# Side-chain replacements in a minibinder against SMI1

The target was the cell wall assembly regulator SMI1 from Actinomycetes.

Target sequence: MALDDIHIVPGFYLLSIQDAIANCRAFATDSRWTPGWLPLFANGGGDFYVLDLSSPSGSPVRHFRIEEPEHPIEFGSLRALLTTLAEAFERGVFFVDPNGYLEMDDVVFGELATELNPDVGWWRD

Starting binder: MSKKRRNKRREARKGQKPITEAEIKKIKEVIKELLEELNKLNERLKKNGIKVSEHTLEVILASLLREMFEELFN

Folding the sequences together gives this model.
Amino acid sequence: MALDDIHIVPGFYLLSIQDAIANCRAFATDSRWTPGWLPLFANGGGDFYVLDLSSPSGSPVRHFRIEEPEHPIEFGSLRALLTTLAEAFERGVFFVDPNGYLEMDDVVFGELATELNPDVGWWRD
Amino acid sequence: MSKKRRNKRREARKGQKPITEAEIKKIKEVIKELLEELNKLNERLKKNGIKVSEHTLEVILASLLREMFEELFN
Repeated sequence: MALDDIHIVPGFYLLSIQDAIANCRAFATDSRWTPGWLPLFANGGGDFYVLDLSSPSGSPVRHFRIEEPEHPIEFGSLRALLTTLAEAFERGVFFVDPNGYLEMDDVVFGELATELNPDVGWWRD
Repeated sequence: MSKKRRNKRREARKGQKPITEAEIKKIKEVIKELLEELNKLNERLKKNGIKVSEHTLEVILASLLREMFEELFN
């Protein structure tokens, strides 16, 4: 089973280190990308969750959307992201739909993310 | 989260592949185990007087995440 067949977040698979490097190289000359963004998850269509290592003051997780002008911080750290995912699985916020796909109720996930990440403004807007 | 932002998140996940309950159970266990192992590592470092920046811990976490998933699903 290939790594990209396993989604850890609905719609997103974990990148191997090889694929993470390849994406960094592909975006090296793209003005939308910032050096120091470490891609972690991908949807295969140009969207990523990245660990932002570009500032010494923290390492937040951003949602890079290739078709969007903004790449918001959604979690204060990878640890915060994983903690939120673990709770989403535990509470059944992530579920398998009738077609066998990993899905979530976006409203419920937003409420959970707000609960667990109260200092991240993205979830409250 | 605004309706516009929720709609954009749904669009981003259209490339999914089917997943089994066994795979979900493995993912849950990997995430929990990973967070536990990071806490153990951090406690051992503190006990031995080794200072590690938050950046370094987060990079270690990212590396462990990749390794544990590759070992579990290969």

All structures and binding effects described here were computed, not measured.

## Step 1: R9->V and E58->Y

The binder replacements R9->V and E58->Y were predicted to be strongly affinity-reducing. In the starting design, loop residue R9 hydrogen-bonded to target Y49 and paired with target E74. E58, on the binder's second helix, formed a salt bridge with target R79 and hydrogen-bonded to the backbone of target L78 and R79. The variant could not be placed reliably, so its contacts were unknown, and the starting design remained the current lead.

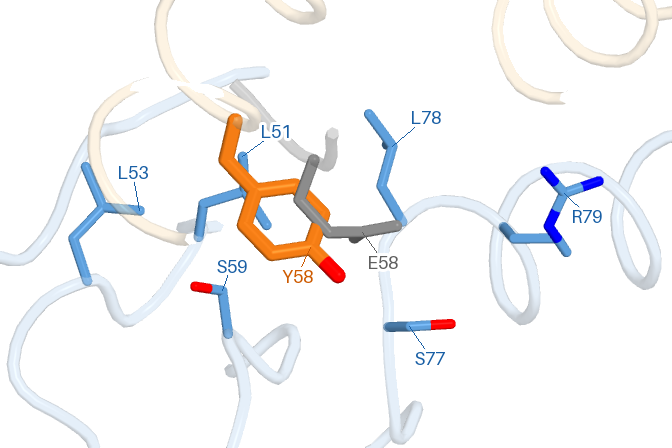
E58->Y near target L78 and R79, with the old side chain gray, the new one orange and target residues blue. In every panel, a dashed line is a polar contact in that particular model; only those that persist from model to model count as bonds in the text.

## Step 2: M1->N and I19->L

With M1->N and I19->L, the binder was predicted to hold the target more loosely. Binder M1 had rested against target W122 and W123, whereas the polar asparagine found no lasting partner. At loop position 19, leucine kept the backbone hydrogen bond to target G100 but packed against target I6 instead of L102. Either change could have been costly, and neither was kept.

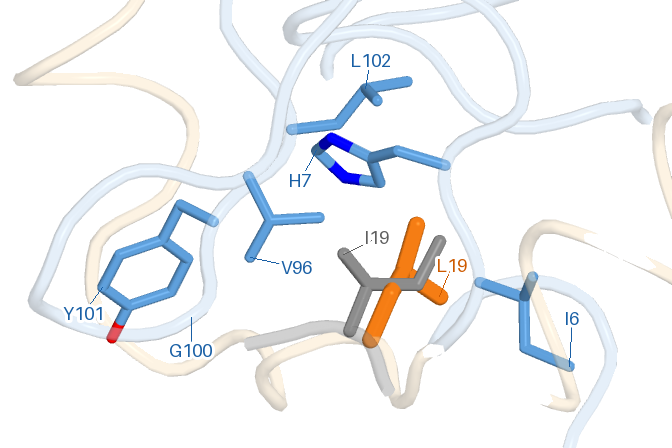
I19->L among target I6, G100, Y101 and L102.

## Step 3: I19->F and L61->I

For the I19->F and L61->I variant, predicted binding deteriorated sharply. Binder I19 had lain against target L102, and L61, on the second helix, against target L78, R79 and L82. No dependable complex emerged to show whether the larger ring or the altered branching was responsible. The current lead stood.

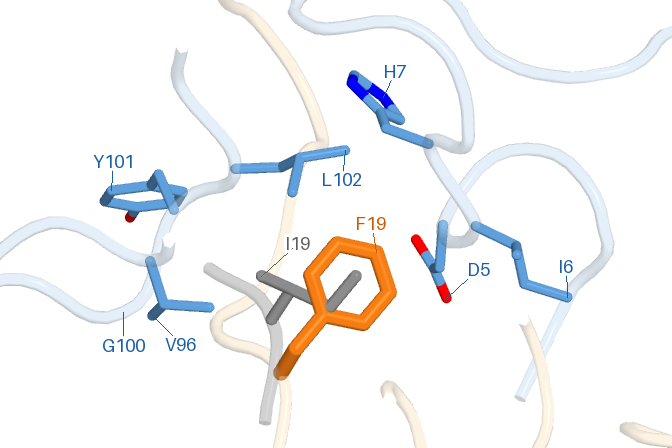
I19->F beside target I6, V96, G100 and L102.

## Step 4: E23->P and R66->M

Together, E23->P and R66->M were computed to be roughly affinity-neutral. Proline, in the first helix, still touched target M1. Methionine, in the second, kept the arginine's contact with target I17 but lost its hydrogen bonds to the backbone of target L15 and P39, suggesting that those bonds were dispensable. The pair was not adopted.

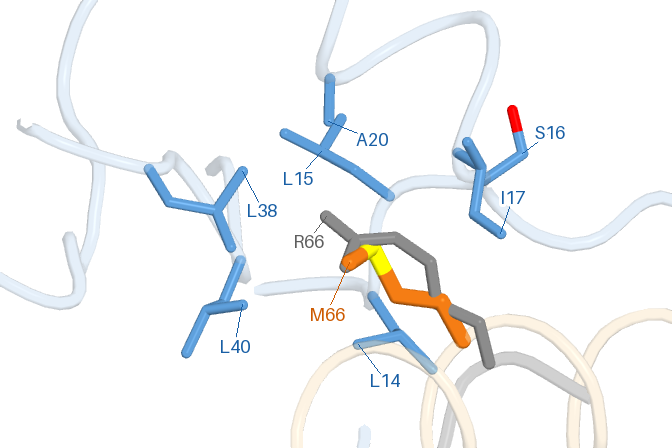
R66->M alongside target L14, L15, S16 and I17.

## Step 5: I24->L and A62->W

Given I24->L and A62->W, the modelled binder bound much more loosely. Binder A62, on the second helix, had only grazed target L38, L40 and L78, while tryptophan packed against target I17, A20, L38 and L40. However, leucine at first-helix position 24 lost target V96, and binder E54 lost its salt bridge to target R79. The indole may have been too bulky, though its effect was not isolated. Both replacements were dropped.

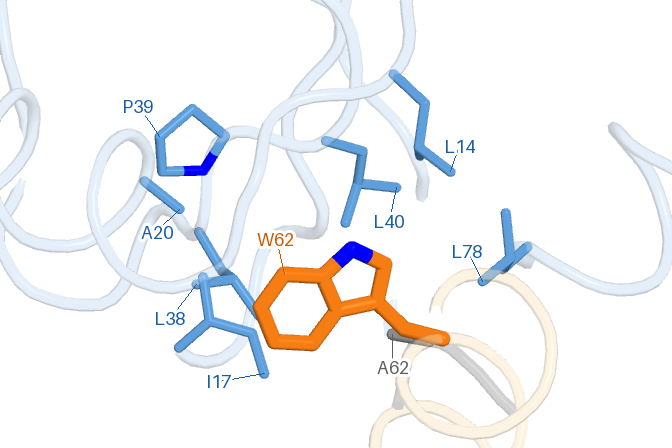
A62->W facing target I17, A20, L38 and L40.

## Step 6: I19->P and E58->A

For I19->P with E58->A, binding was expected to deteriorate greatly. Proline, which has no amide hydrogen, stayed against target L102 but lost the backbone bond to target G100. Alanine touched target L51 but could not reproduce the glutamate's polar bonds to target L78 and R79. Losing these anchors plausibly explained the result, and the current lead was unchanged.

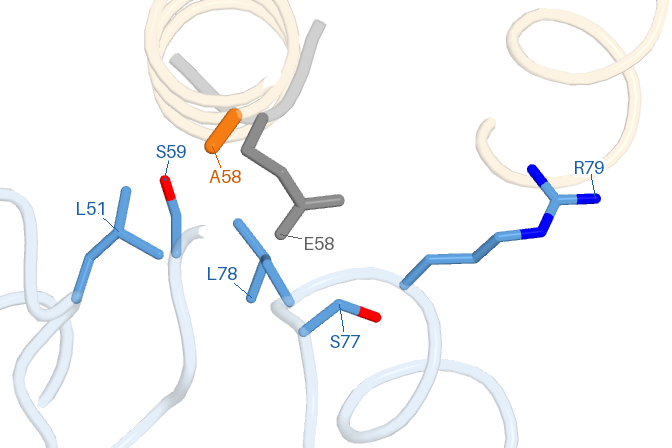
E58->A with target L51, S77, L78 and R79.

## Step 7: L35->M and E58->W

The prediction for L35->M and E58->W was strongly affinity-reducing. Binder L35, on the first helix, had packed against target L82. Methionine is a fairly mild substitute, whereas tryptophan removed the charge facing target R79 and was the likelier cause. Without a trustworthy bound structure, that remained a guess. Neither was retained.

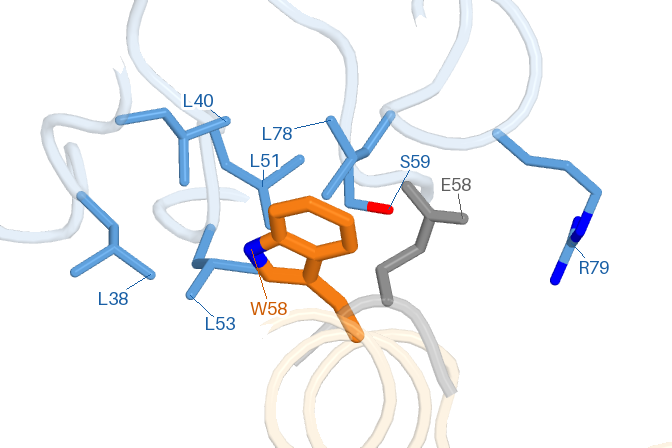
E58->W, with the variant laid onto the earlier design's pose, near target L51, L53, L78 and R79.

## Step 8: I19->L and I27->V

Carrying I19->L and I27->V, the binder was predicted to bind more loosely. Leucine again traded target L102 for I6. The shorter valine, on the first helix, kept target I8 and F89 but no longer reached I6, and binder Q16 came away from target Y101. Poorer packing around the loop was a reasonable explanation, and the pair was set aside.

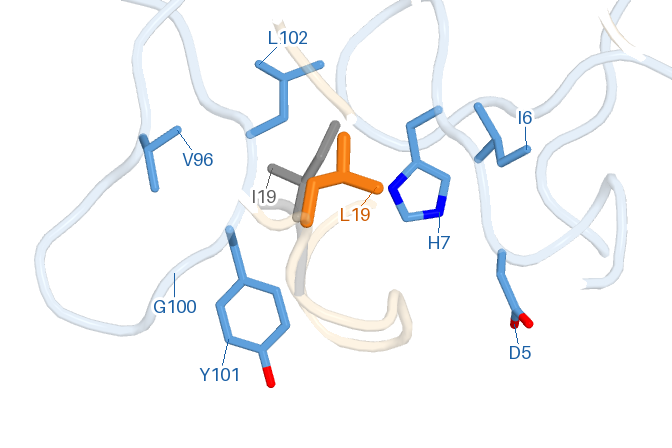
I19->L surrounded by target I6, H7, G100 and L102.

## Step 9: K8->R and K32->Y

For the K8->R and K32->Y variant, computed binding persisted about unchanged. Binder loop residue K8 had paired with target E68, but arginine formed nothing stable. On the first helix, tyrosine exchanged the salt bridge to target E90 for a hydrogen bond and leaned on target A86. Either those bridges mattered little or the changes offset each other. The starting design stayed the current lead.

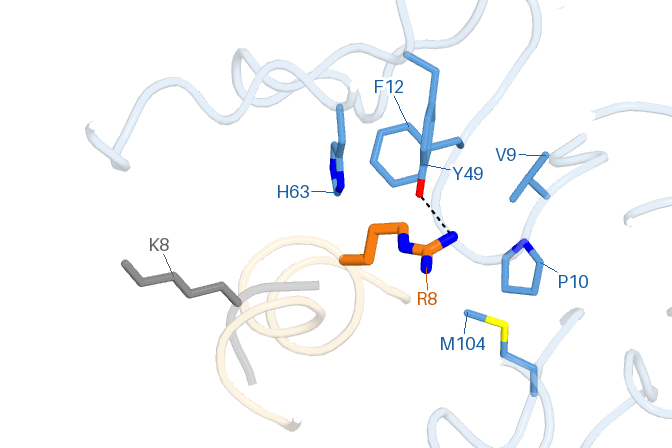
K8->R, with the old binder laid onto the new pose, near target P10, F12, Y49 and M104.

## Step 10: P18->K and A62->F

The combination of P18->K and A62->F was predicted to be affinity-enhancing. Phenylalanine covered target L14, I17, A20, L38 and L40, a hydrophobic patch that alanine had scarcely reached. Lysine, in the loop, kept target Y101 and added G100. Binder R66 lost its bonds to the backbone of target L15 and P39.

Tryptophan had reached much the same patch in step 5, so the smaller ring may have fitted with less strain, although each came with a different second replacement. This variant became the current lead.

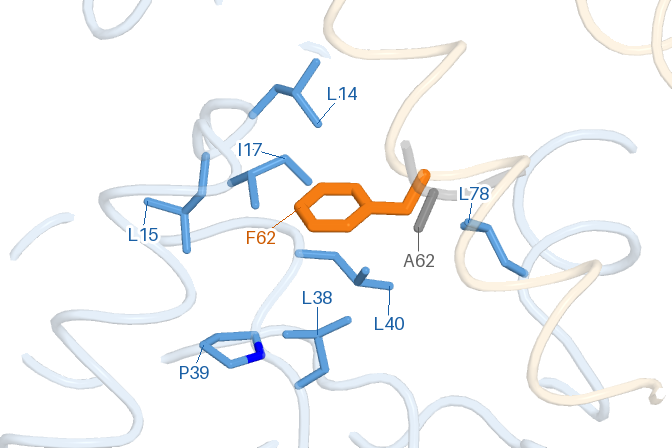
A62->F facing target L14, I17, L38 and L40.

## Step 11: L57->K and E58->Q

With L57->K and E58->Q, the binder was modelled as binding more loosely than the current lead. Binder L57, on the second helix, had only brushed target R79, and lysine made no persistent contact. Glutamine kept the hydrogen bond to the backbone of target L78 but lost the salt bridge to R79. Since glutamine is close to glutamate in shape, this pointed to the charge as important. Neither replacement was kept.

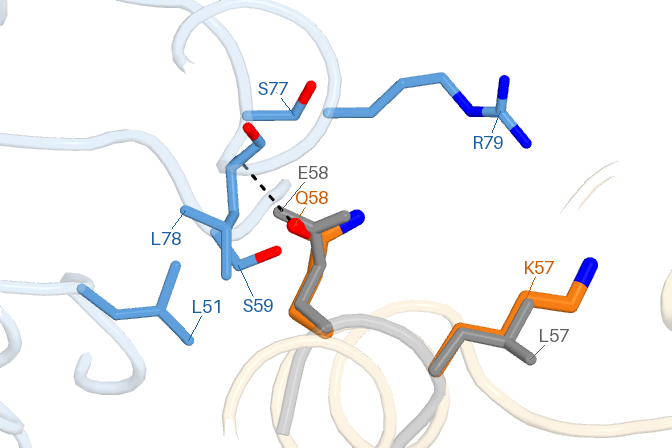
E58->Q and L57->K near target L51, L78 and R79.

## Step 12: K14->P and F69->I

For K14->P with F69->I, predicted binding improved. Position 14 had no lasting contact before or after, but proline may have stiffened the loop: nearby, binder K17 gained a backbone hydrogen bond with target D5, and binder A12 met target Y101. On the second helix, isoleucine touched target L3 and L14, where phenylalanine had touched I8 and L14. The credit could not be divided, and both entered the current lead.

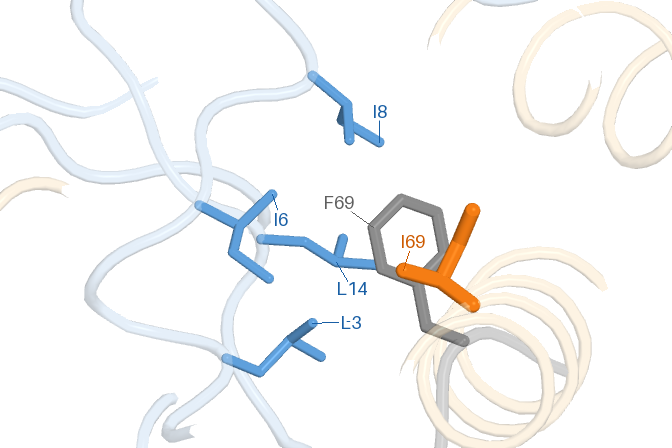
F69->I among target L3, I6, I8 and L14.

## Step 13: K28->A and R66->I

The pair K28->A and R66->I was computed to be affinity-enhancing. Alanine, on the first helix, stayed against target F89 and E90 without the lysine's salt bridge. Isoleucine gave up the arginine's hydrogen bond to the backbone of target L14 and packed against target L14, S16 and I17. A nonpolar side chain may have suited that largely greasy surface, though either replacement could have supplied the gain. Both were carried forward.

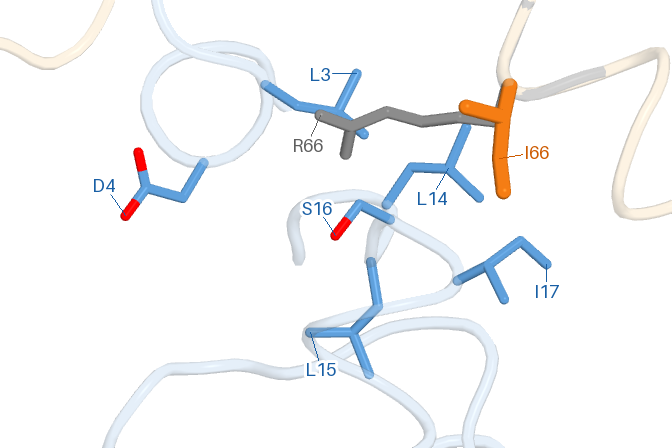
R66->I alongside target L14, L15, S16 and I17.

## Step 14: I19->L and N48->E

With I19->L and N48->E, the binder was expected to bind much like the current lead. Leucine preserved the backbone bond to target G100 but lost the packing against Y101 and L102. First-helix position 48 had no regular partner in either form. The contacts did not explain why the lost packing was tolerated here, and the pair was not taken up.

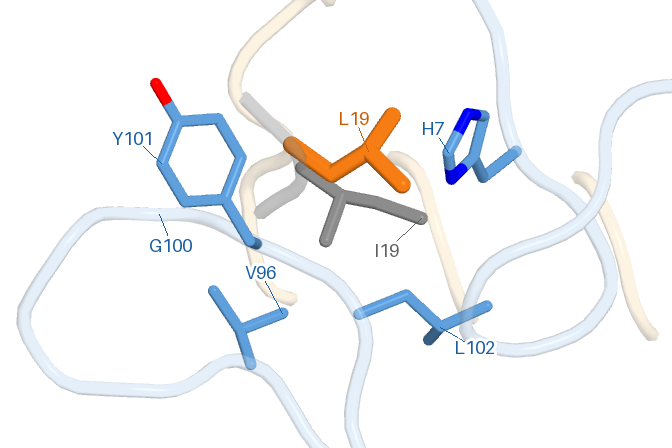
I19->L next to target G100, Y101 and L102.

## Step 15: E58->L and F73->L

For the E58->L and F73->L variant, modelled binding deteriorated severely. Leucine could offer none of the glutamate's polar bonds to target L78 and R79, and binder F73, at the end of the second helix, had covered target I6. No credible bound arrangement was found, but the result matched the other large losses involving position 58. The current lead held.

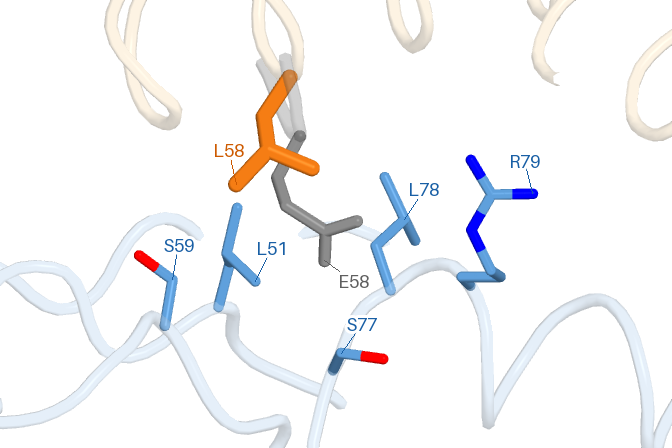
E58->L near target L51, S77, L78 and R79.

## Step 16: R5->T and I31->F

R5->T with I31->F came out approximately affinity-neutral in the prediction. Threonine lost the loop arginine's contacts with target W122, W123 and D125. Phenylalanine, on the first helix, kept target L82, A86 and F89 and added I8 and L85. A gain there may have balanced a loss in the loop, or neither mattered much. Both were left behind.

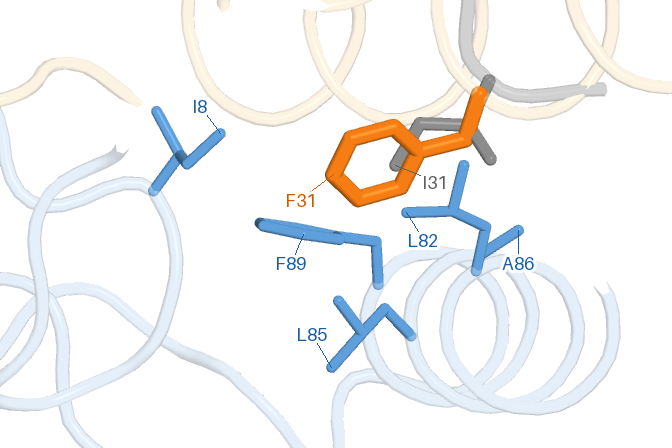
I31->F among target I8, L82, L85, A86 and F89.

## Step 17: R13->F and K18->V

Bearing R13->F and K18->V, the binder was predicted to attach more loosely. Binder R13 had formed a salt bridge with target D4, whereas phenylalanine merely skimmed the surface. Valine kept target G100 but lost Y101, and neighbouring binder I19 slipped off target L102. These loop positions seemed to suit long, polar side chains, though they were not tested separately. The current lead was retained.

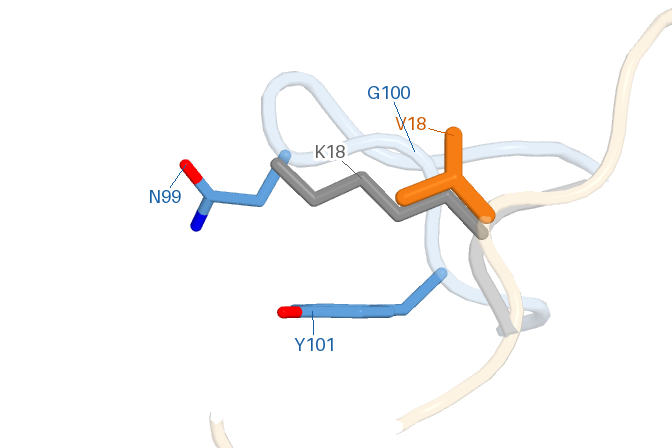
K18->V beside target N99, G100 and Y101.

## Step 18: G15->A and I69->L

For G15->A with I69->L, computed binding deteriorated. In the current lead, binder I69 now touched target I8 and L14, and leucine kept only I8. Alanine lost the glycine's faint contact with target D5, and the loop contacts that binder A12 and K17 had gained in step 12 disappeared. The loop may have needed glycine's backbone freedom, or the lost packing may have been responsible. Neither replacement was adopted.

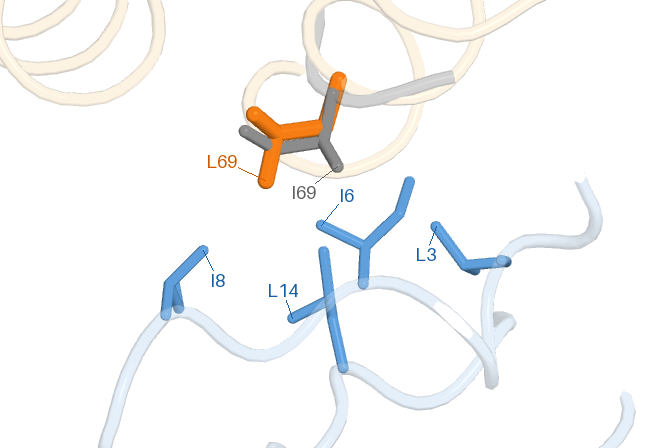
I69->L with target L3, I6, I8 and L14.

## The final design

The best design came from step 13 and was predicted to bind far better than the start, with a confidently modelled interface. It carried K14->P, P18->K, K28->A, A62->F, R66->I and F69->I.

Final binder: MSKKRRNKRREARPGQKKITEAEIKKIAEVIKELLEELNKLNERLKKNGIKVSEHTLEVILFSLLIEMIEELFN

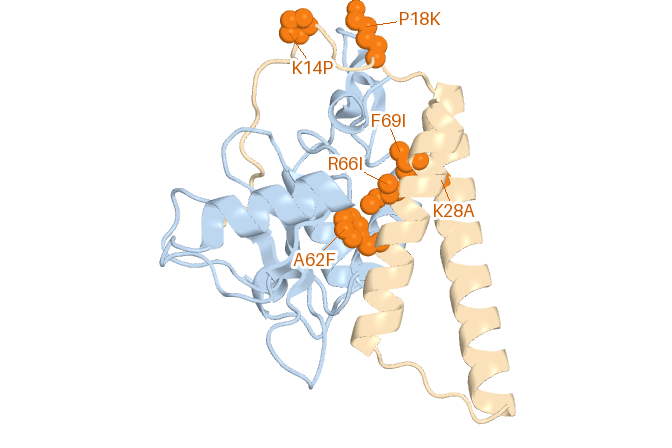
The whole final complex, with the target pale blue, the binder pale orange and side chains that differ from the start as orange spheres.

## What this target wanted from a binder

The predictions favored glutamate at binder position 58, pairing with target R79 and hydrogen-bonding to the backbone of L78 and R79. Every variant that replaced it fared worse, with glutamine the least damaging.

Around that anchor, they favored nonpolar packing. On the second helix, binder F62 covered the patch around target L38 and L40, while binder L65, I66 and I69 gathered on target L14. On the first, binder I24, I27, A28 and I31 lined target F89, and binder L35 met target L82. In the loop, the preferred design had P14 and G15, long basic residues at 13 and 18, and I19 bonded through its backbone to target G100 while packing against target L102.

Because replacements always came in pairs, individual preferences remained inferences. With that caution, the predictions argued against proline or phenylalanine at binder position 19, tryptophan at 62 and, most consistently, any loss of the carboxylate at 58.